# Nanobody mutations at the surface of a DUF6894 protein

The target is a DUF6894 domain-containing protein from Methylobacteriaceae, and the sequence used may represent one domain of it. Its binding site spans a helical face, adjoining strands and loops, and mixes aromatic with acidic side chains.

Target sequence: MPRYFFDTHDGEFHRDDEGSEQADFEAARKEAMIFLPEVARWEIPKDGDHRSFSVFVRDESGAIVYTGTLTYSGLRLTSAG

Starting nanobody sequence: QVQLQESGGGLVQAGGSLRLSCTTSGFINYMHVLSWFRQAPGEEREFVGAIIGGGGSTDYADSVKGRFTISRDNAKNTFYLQMNSLKTEDTAVYYCAKGRLRGGVRDEDGYTYWGQGTQVTVSS

The predicted pose of the binder on its target:
């Protein structure tokens, strides 16, 4: 099975040197789509109103073949309006 | 193939402390989750705690919360379980595990790689 690498960015860049075997590109894309909500679920409640999480999927050639980004922005609103 | 190896188990008196280590032959990456499970004789293996690779968020079983702390040292490809205020009920074989972050971290089926286990015995 082909190997894909899932580099990430949460304000800092994190290289994936291990990678994982995926059946094809669509499987790698779905893995990235699963990961983003999962990391957001864990990290947003811990540290606040402005978080962005990106994934960059690389194939074995080193080419980036897919990217996804999930952003959360919250704002406290005053009761007066 | 990724291999995990626990160390630091042993005999300790109730109220004491132990630190377990788990060294992985692979890398600890942002998308990984690292966990500890334990199994007492005649019981099913149970979740102890987990740390996610990205951001370092943790989750602990209620029975150990406040007493156990998981940490990691990515440069050494190692993560730790600091066990304080040990009770006789903490006696078990402790296993480390590594997987990718997918859904809940408490389900042992989510982990791809497991250590062989290290015995922790807490005497009264």
């Amino acid at each position: 099975m082909p190997r894909y690498f899932f580099d990430t960015h949460d304000g800092e860049f994190h290289r994936d040197d291990e990678g994982s075997e995926q059946a094809d590109f669509e499987a790698a894309r779905k893995e990235a789509m699963i990961f983003l909500p999962e990391v957001a679920r864990w990290e947003i409640p811990k540290d606040g109103d402005h978080r962005s999480f990106s994934v960059f999927v690389r194939d074995e050639s080193g080419a980036i073949v897919y990217t996804g980004t999930l952003t959360y922005s919250g704002l406290r609103l005053t009761s007066a309006g | 193939q990724v291999q995990l190896q626990e160390s630091g188990g042993g005999l300790v008196q109730a109220g004491g402390s132990l630190r377990l280590s788990c060294t992985t032959s692979g890398f600890i990456n942002y998308m990984h989750v690292l966990s500890w499970f334990r199994q007492a004789p005649g019981e099913e293996r149970e979740f102890v705690g987990a740390i996610i690779g990205g951001g370092g968020s943790t989750d602990y079983a209620d029975s150990v919360k406040g007493r156990f702390t998981i940490s990691r040292d990515n440069a050494k490809n190692t993560f730790y379980l600091q066990m304080n205020s040990l009770k006789t009920e903490d006696t078990a074989v402790y296993y480390c595990a590594k997987g990718r972050l997918r859904g809940g971290v408490r389900d042992e089926d989510g982990y791809t790689y497991w250590g062989q286990g290290t015995q922790v015995t807490v005497s009264s």

All structures and binding effects described here are computed estimates that await experimental confirmation. Numbering is sequential along each chain and follows no antibody scheme. Each design is made from, and compared with, the best design so far, called the reference.

In the starting model, the binder's CDR1 loop lies against target Phe6, Thr8 and Phe35. CDR2 meets target Trp42 and Glu43, while CDR3 reaches target Glu18, Glu31, Glu38, Val39 and Trp42.

## CDR2 and the helical face

Design 1 combines Ile52→Leu, Gly54→Ser and Asp107→Gly. Ile52 rests against target Trp42 and Glu43, Gly54 grazes Glu43, and Asp107 has no stable target partner. The mutations seem favorable to predicted binding, and this design becomes the reference. Leu52 retains the tryptophan contact, while Ser54 and the backbone of binder Gly55 form hydrogen bonds to target Glu43. A small hydroxyl donor suits a carboxylate and may explain the gain, although its effect is not isolated.

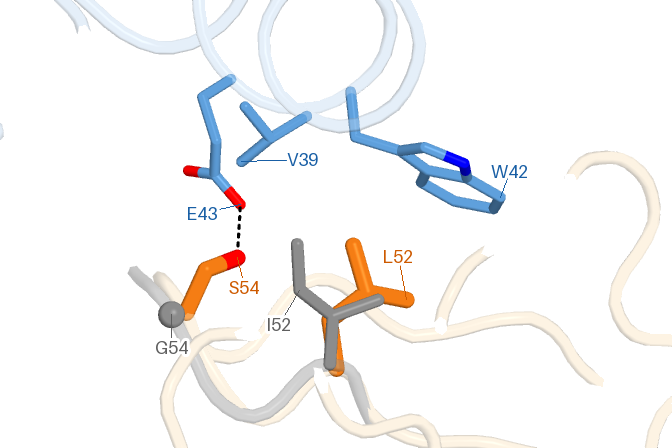
Ile52→Leu and Gly54→Ser beside target Val39, Trp42 and Glu43, with old side chains gray, new ones orange and target residues blue. The close-ups each come from a single predicted structure, whose polar contacts are dashed; the text counts only contacts that most of the models share.

Design 2 introduces Gly56→Asp and Thr112→Asp. Gly56 lightly contacts target Lys46, and Thr112 has no lasting target contact. The pair seems to enhance predicted affinity and is carried forward. Asp56 remains only marginally in touch with Lys46. Binder Arg100 gains contact with target Ser20, while binder Gly55 and Gly103 lose backbone hydrogen bonds to the target. These contacts do not readily explain the improvement.

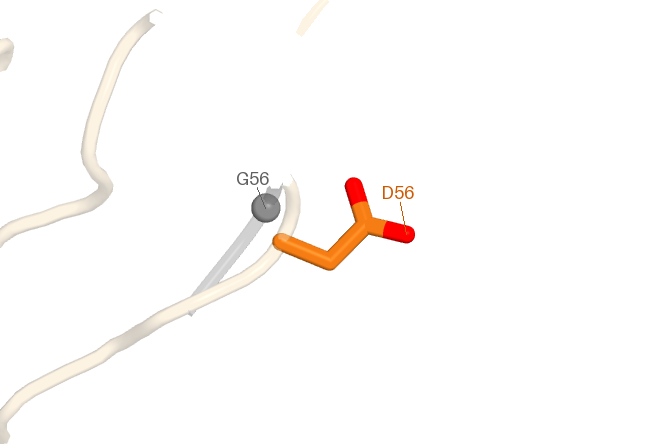
Gly56→Asp, with no target residue near enough to be drawn.

## CDR1, CDR3 and the surface around target Phe35

Design 3 carries Met31→Phe, Ser54→His and Arg102→His. Met31 sits against target Phe6, Thr8 and Phe35, Ser54 bonds to target Glu43, and Arg102 forms a salt bridge with target Glu31. Owing to these mutations, the modelled complex weakens greatly, and the reference stands. Phe31 extends to target Asp7 and Asp16, but neither histidine preserves its predecessor's polar interaction, and binder Arg100 also loses its bridge to Glu31. Histidine is mostly neutral and is probably a poor substitute for arginine beside this acid.

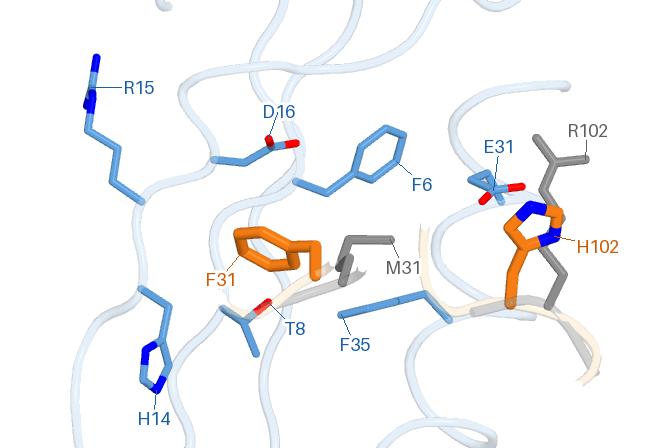
Met31→Phe and Arg102→His with target residues including Phe6, Thr8, Asp16, Glu31 and Phe35.

Design 4 comprises His32→Asp, Gly104→Asp and Gly110→Leu. His32 hydrogen-bonds to target Glu18, whereas neither glycine steadily engages the target. The combination is predicted to strengthen binding and enters the reference. None of the new residues makes a stable target contact, and the bond from binder Asn29 to target Asp16 disappears. The contacts leave the gain unexplained, though replacing two glycines might restrain CDR3.

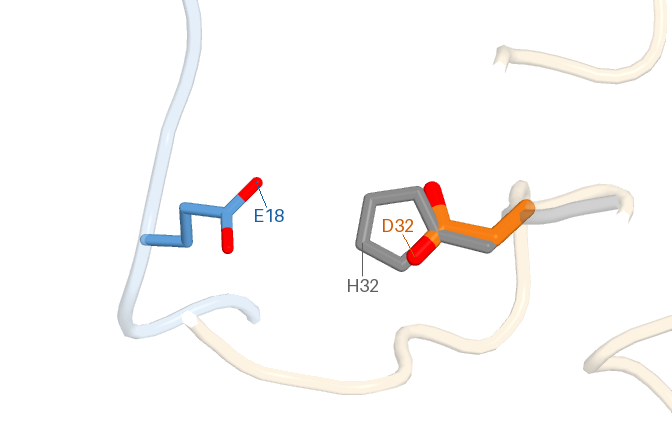
His32→Asp beside target Glu18.

Design 5 pairs Met31→Leu with Arg100→Asn. Met31 contacts target Phe6, Thr8 and Phe35, and Arg100 now bridges to target Asp16 and Glu31. If these mutations are made, the nanobody is expected to bind far worse, so neither is kept. Leu31 loses Phe6, and Asn100 lies against Phe35 without either salt bridge. Removing a long, positive side chain from acidic surroundings is a plausible cause.

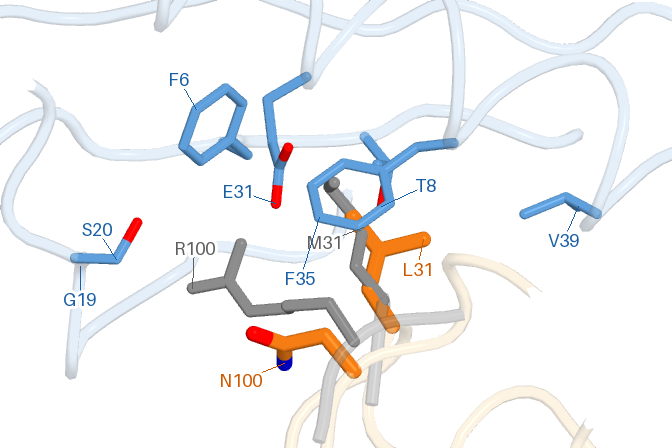
Met31→Leu and Arg100→Asn with target residues including Phe6, Thr8, Glu31 and Phe35.

## Contacts around target Trp42 and Glu43

Design 6 contains Leu34→Met and Leu52→Pro. Leu34 has no persistent target partner, and Leu52 leans on target Trp42. So mutated, the binder is predicted to bind less strongly, and the reference is retained. Pro52 still meets Trp42, but binder Ser57 loses its hydrogen bond to target Glu43. Proline may distort CDR2, although an indirect effect of Met34 is also possible.

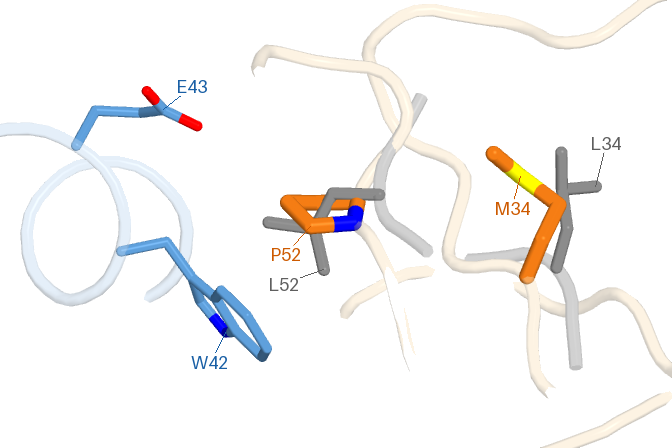
Leu52→Pro and Leu34→Met, shown with target Trp42 and Glu43.

Design 7 makes Leu52→Ile and Ser54→Lys, at residues that contact target Trp42 and Glu43, respectively. Placed in the reference, the pair appears highly unfavorable to computed binding and is dropped. Ile52 keeps the tryptophan contact, but Lys54 makes no bond to Glu43 and only brushes target Asp10. Binder Asp56 also comes close to the like-charged Glu43. Despite its complementary charge, lysine may be too long to replace serine here.

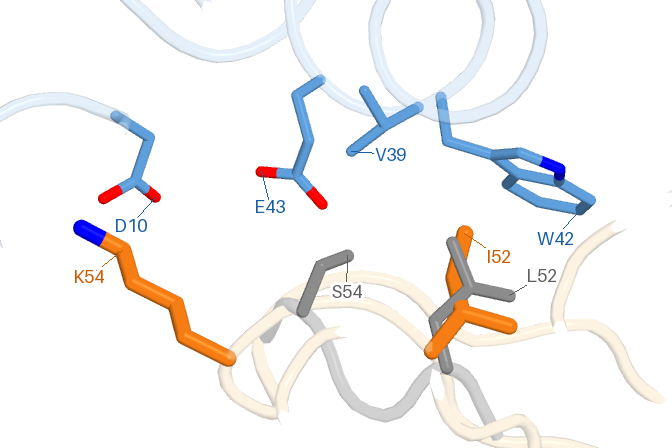
Ser54→Lys and Leu52→Ile with target Asp10, Val39, Trp42 and Glu43.

Design 8 restores two starting residues through Ser54→Gly and Leu110→Gly. Ser54 bonds to target Glu43, while Leu110 lacks a steady target contact. The reversions seem to diminish predicted affinity and are not adopted. Neither glycine holds the target, and binder Arg100 loses its bridge to target Glu31. The result fits a useful serine hydroxyl, a benefit from a less flexible CDR3, or both.

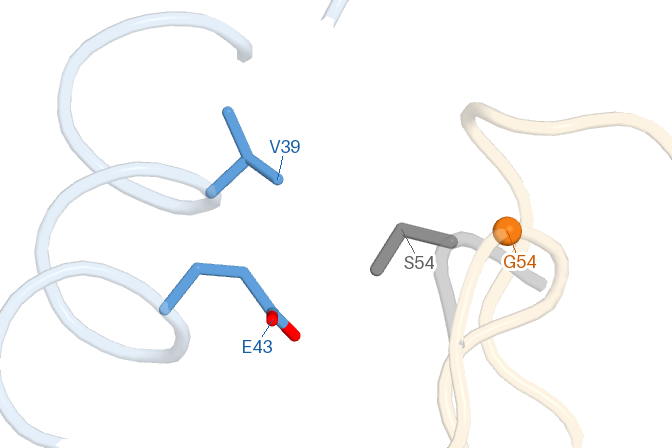
Ser54→Gly beside target Val39 and Glu43.

## The hydrophobic center and its acidic borders

Design 9 alters CDR3 with Leu101→Arg, Arg102→Lys and Gly103→Lys. Leu101 nestles among target Phe35, Glu38, Val39 and Trp42, Arg102 pairs with target Glu31, and Gly103 skims Glu38. The calculations predict much weaker binding, leaving the reference unchanged. The binder shifts on the target, Arg101 forms salt bridges with Glu31 and Glu38, and neither lysine finds a stable partner. The new charge pairs probably cannot repay the lost hydrophobic packing.

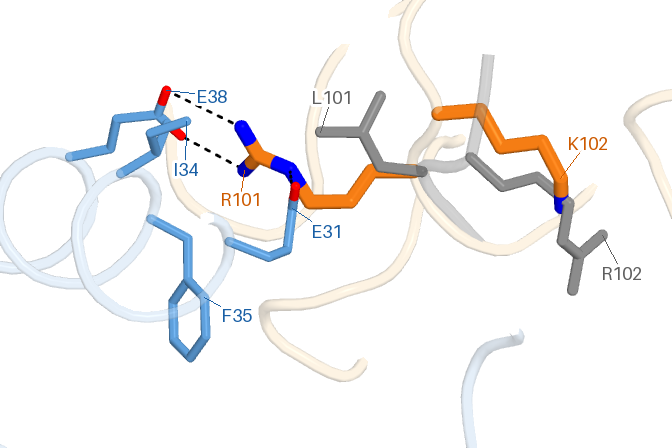
Leu101→Arg and Arg102→Lys near target Glu31, Ile34, Phe35 and Glu38, with the old binder overlaid on the new pose.

Design 10 changes CDR1 by Phe27→Asn and Met31→Val. Phe27 lies along target Asp17 and Glu18, with a backbone hydrogen bond to the latter, and Met31 touches target Phe6, Thr8 and Phe35. With both mutations, the nanobody is expected to bind better, and it becomes the reference. Asn27 hydrogen-bonds to Asp17, and Val31 keeps only Phe35. Binder Tyr30 gains target Val39, while binder Arg100 gains target Gly19 and loses its bridge to target Glu31. An amide may suit the acidic loop better than a phenyl ring, but the two contributions cannot be separated.

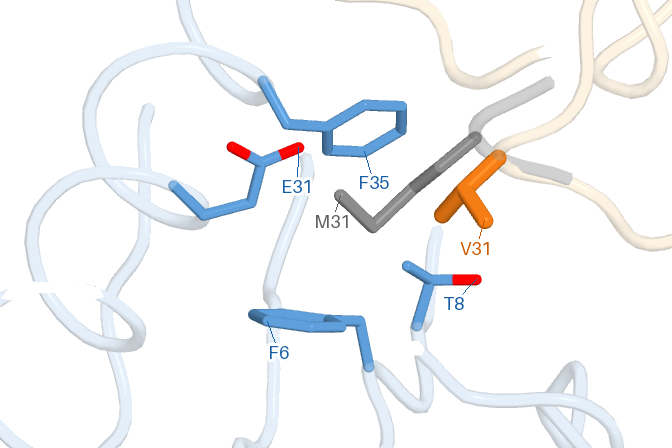
Met31→Val with target Phe6, Thr8, Glu31 and Phe35.

Design 11 combines Thr58→Ala, Asp59→Met and Leu101→Ile. Thr58 grazes target Trp42, Asp59 rests on it, and Leu101 contacts target Phe35, Glu38, Val39 and Trp42. The mutated binder is predicted to bind much less strongly and is set aside. All three positions keep their partners, although binder Ser54 loses its bond to target Glu43 and binder Tyr113 gains one to target Glu18. Isoleucine's different branching may impair the fit, but the contacts explain little of so large a loss.

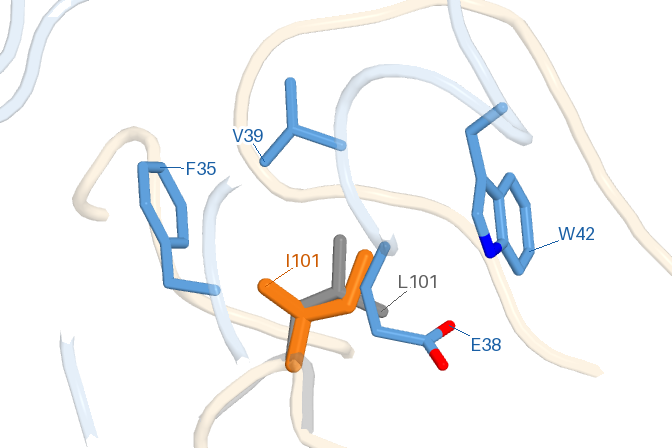
Leu101→Ile among target Phe35, Glu38, Val39 and Trp42.

## The CDR1 and CDR2 contact surfaces

Design 12 introduces Leu52→Tyr and Gly55→Lys. Leu52 lies against target Trp42, and Gly55 is just within reach of target Glu43. The pair seems strongly unfavorable to predicted binding and is not retained. The complex cannot be modelled reliably, so new contacts cannot be assigned. Crowding of CDR2 by two larger side chains is one possibility.

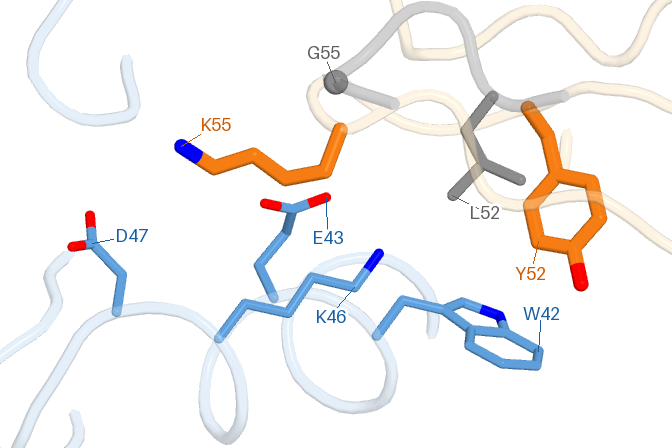
Gly55→Lys and Leu52→Tyr with target Trp42, Glu43, Lys46 and Asp47.

Design 13 joins Val31→Met and Leu52→Pro, replacing residues that touch target Phe35 and Trp42, respectively. The mutations appear to lower computed affinity, and the reference stands. Met31 adds target Phe6 and Pro52 keeps Trp42, but the bond between binder Ser57 and target Glu43 is lost. The same bond disappears in design 6, suggesting that proline disturbs this loop.

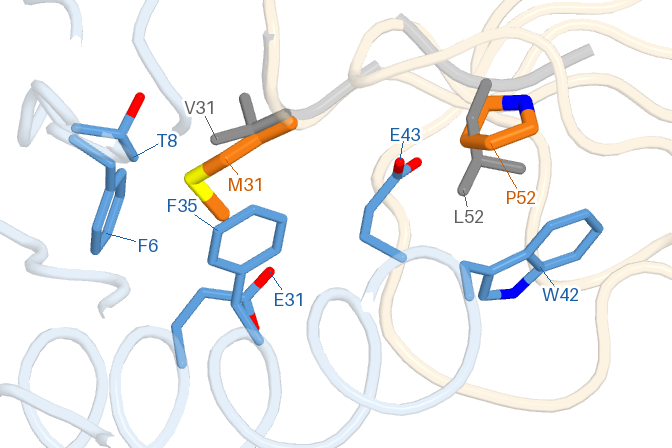
Val31→Met and Leu52→Pro with target residues including Phe6, Phe35, Trp42 and Glu43.

Design 14 carries Asn27→Phe, Leu52→Met and Ser54→Gly. Asn27 and Ser54 hydrogen-bond to target Asp17 and Glu43, respectively, and Leu52 contacts target Trp42. With these changes the modelled complex weakens markedly, so none is kept. Phe27 still touches Asp17 and Met52 still touches Trp42, but both hydrogen bonds are gone. Their loss plausibly outweighs a new bond from binder Asn29 to the Asp17 backbone.

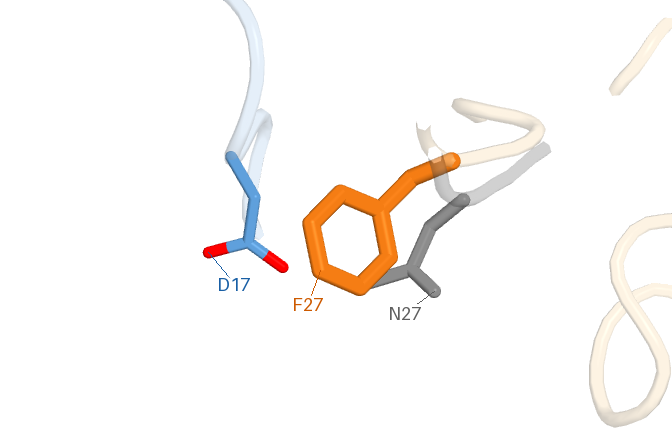
Asn27→Phe beside target Asp17.

Design 15 consists of Val31→Met and Leu34→Met. Val31 meets target Phe35, while Leu34 makes no regular target contact. The pair is computed to weaken binding and is discarded. Met31 again reaches target Phe6, and Met34 finds no partner. Binder Arg100 and Arg102 lose packing against target Gly19 and Glu31, respectively. The Gly19 contact also disappears in design 13, so the longer residue at binder position 31 may displace Arg100.

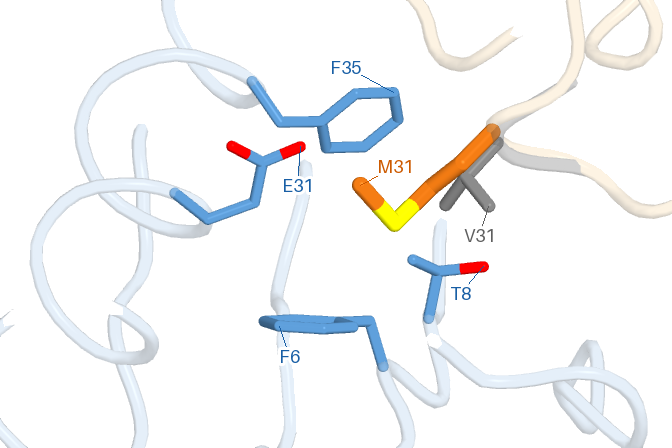
Val31→Met with target Phe6, Thr8, Glu31 and Phe35.

## Contacts across the target's loops and helix

Design 16 makes Gly55→Asn and Arg100→Thr. Gly55 brushes target Glu43, while Arg100 forms a salt bridge with target Asp16 and lies over target Gly19. If both are replaced, binding is expected to be far worse, and the reference is kept. No dependable arrangement of the complex emerges. Threonine cannot supply the salt bridge, which echoes design 5, although Asn55 may also strain CDR2.

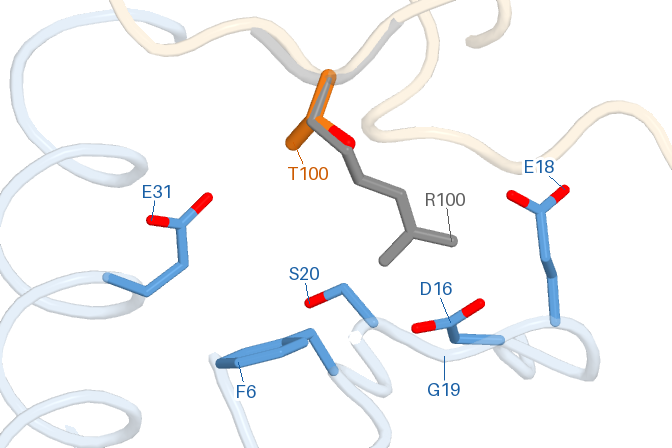
Arg100→Thr overlaid on the earlier design's pose, with target residues including Asp16, Glu18, Gly19 and Glu31.

Design 17 combines Tyr30→Gly, Ser57→Arg and Arg102→Lys. Tyr30 covers target Thr8, Asp10, His14, Phe35 and Val39 and hydrogen-bonds to Asp10. Ser57 touches target Trp42 and bonds to target Glu43, and Arg102 bridges to target Glu31. This binder is predicted to bind far less strongly and is not adopted. Gly30 and Lys102 make only glancing contacts, while Arg57 lies against target Trp42, Glu43 and Lys46 without the hydrogen bond. Binder Ser54 also loses its bond to Glu43. Removal of the aromatic ring and of several polar interactions probably contributes jointly.

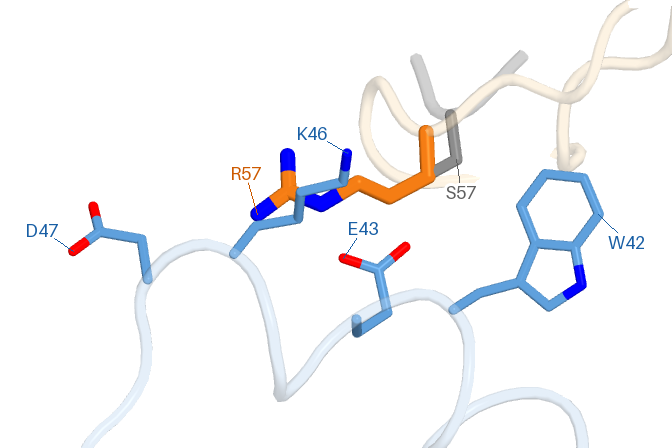
Ser57→Arg with target Trp42, Glu43, Lys46 and Asp47.

## The whole interface

Design 10 is the best overall, with predicted binding far better than that of the starting nanobody. It carries Phe27→Asn, Met31→Val, His32→Asp, Ile52→Leu, Gly54→Ser, Gly56→Asp, Gly104→Asp, Asp107→Gly, Gly110→Leu and Thr112→Asp. Its interface is modelled with confidence, although binder Asp32 sits near the like-charged target Glu18.

Final nanobody sequence: QVQLQESGGGLVQAGGSLRLSCTTSGNINYVDVLSWFRQAPGEEREFVGAILGSGDSTDYADSVKGRFTISRDNAKNTFYLQMNSLKTEDTAVYYCAKGRLRGDVRGEDLYDYWGQGTQVTVSS

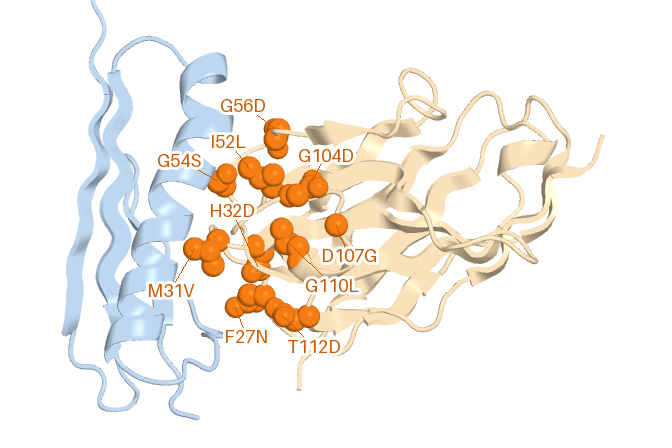
The final complex, with the target pale blue, the binder pale orange and side chains that differ from the start as orange spheres.

Because every design changes several residues, preferences at single positions remain inferences. At the center, the predictions favor an aromatic hydrogen-bond donor, binder Tyr30, reaching from target Asp10 to Phe35, with a compact Val31 beside it. They also favor leucines at binder positions 52 and 101 against target Trp42.

Around this center, they favor well-placed partners for the target's acids. Binder Ser54 and Ser57 offer small hydroxyls to target Glu43, and binder Asn27 offers an amide to target Asp17. Binder Arg100 and Arg102 pair with target Asp16 and Glu31, respectively. Binder Lys98 bridges to target Glu18, but its contribution is untested.

The predictions disfavor designs that remove Tyr30 or either of those arginines, replace Leu101 with arginine or isoleucine, put proline or tyrosine at binder position 52, or exchange Ser54 for glycine or a bulky residue. Although the site is acidic, every design that introduces lysine or arginine fares much worse, which suggests that charge helps only where the side chain also fits.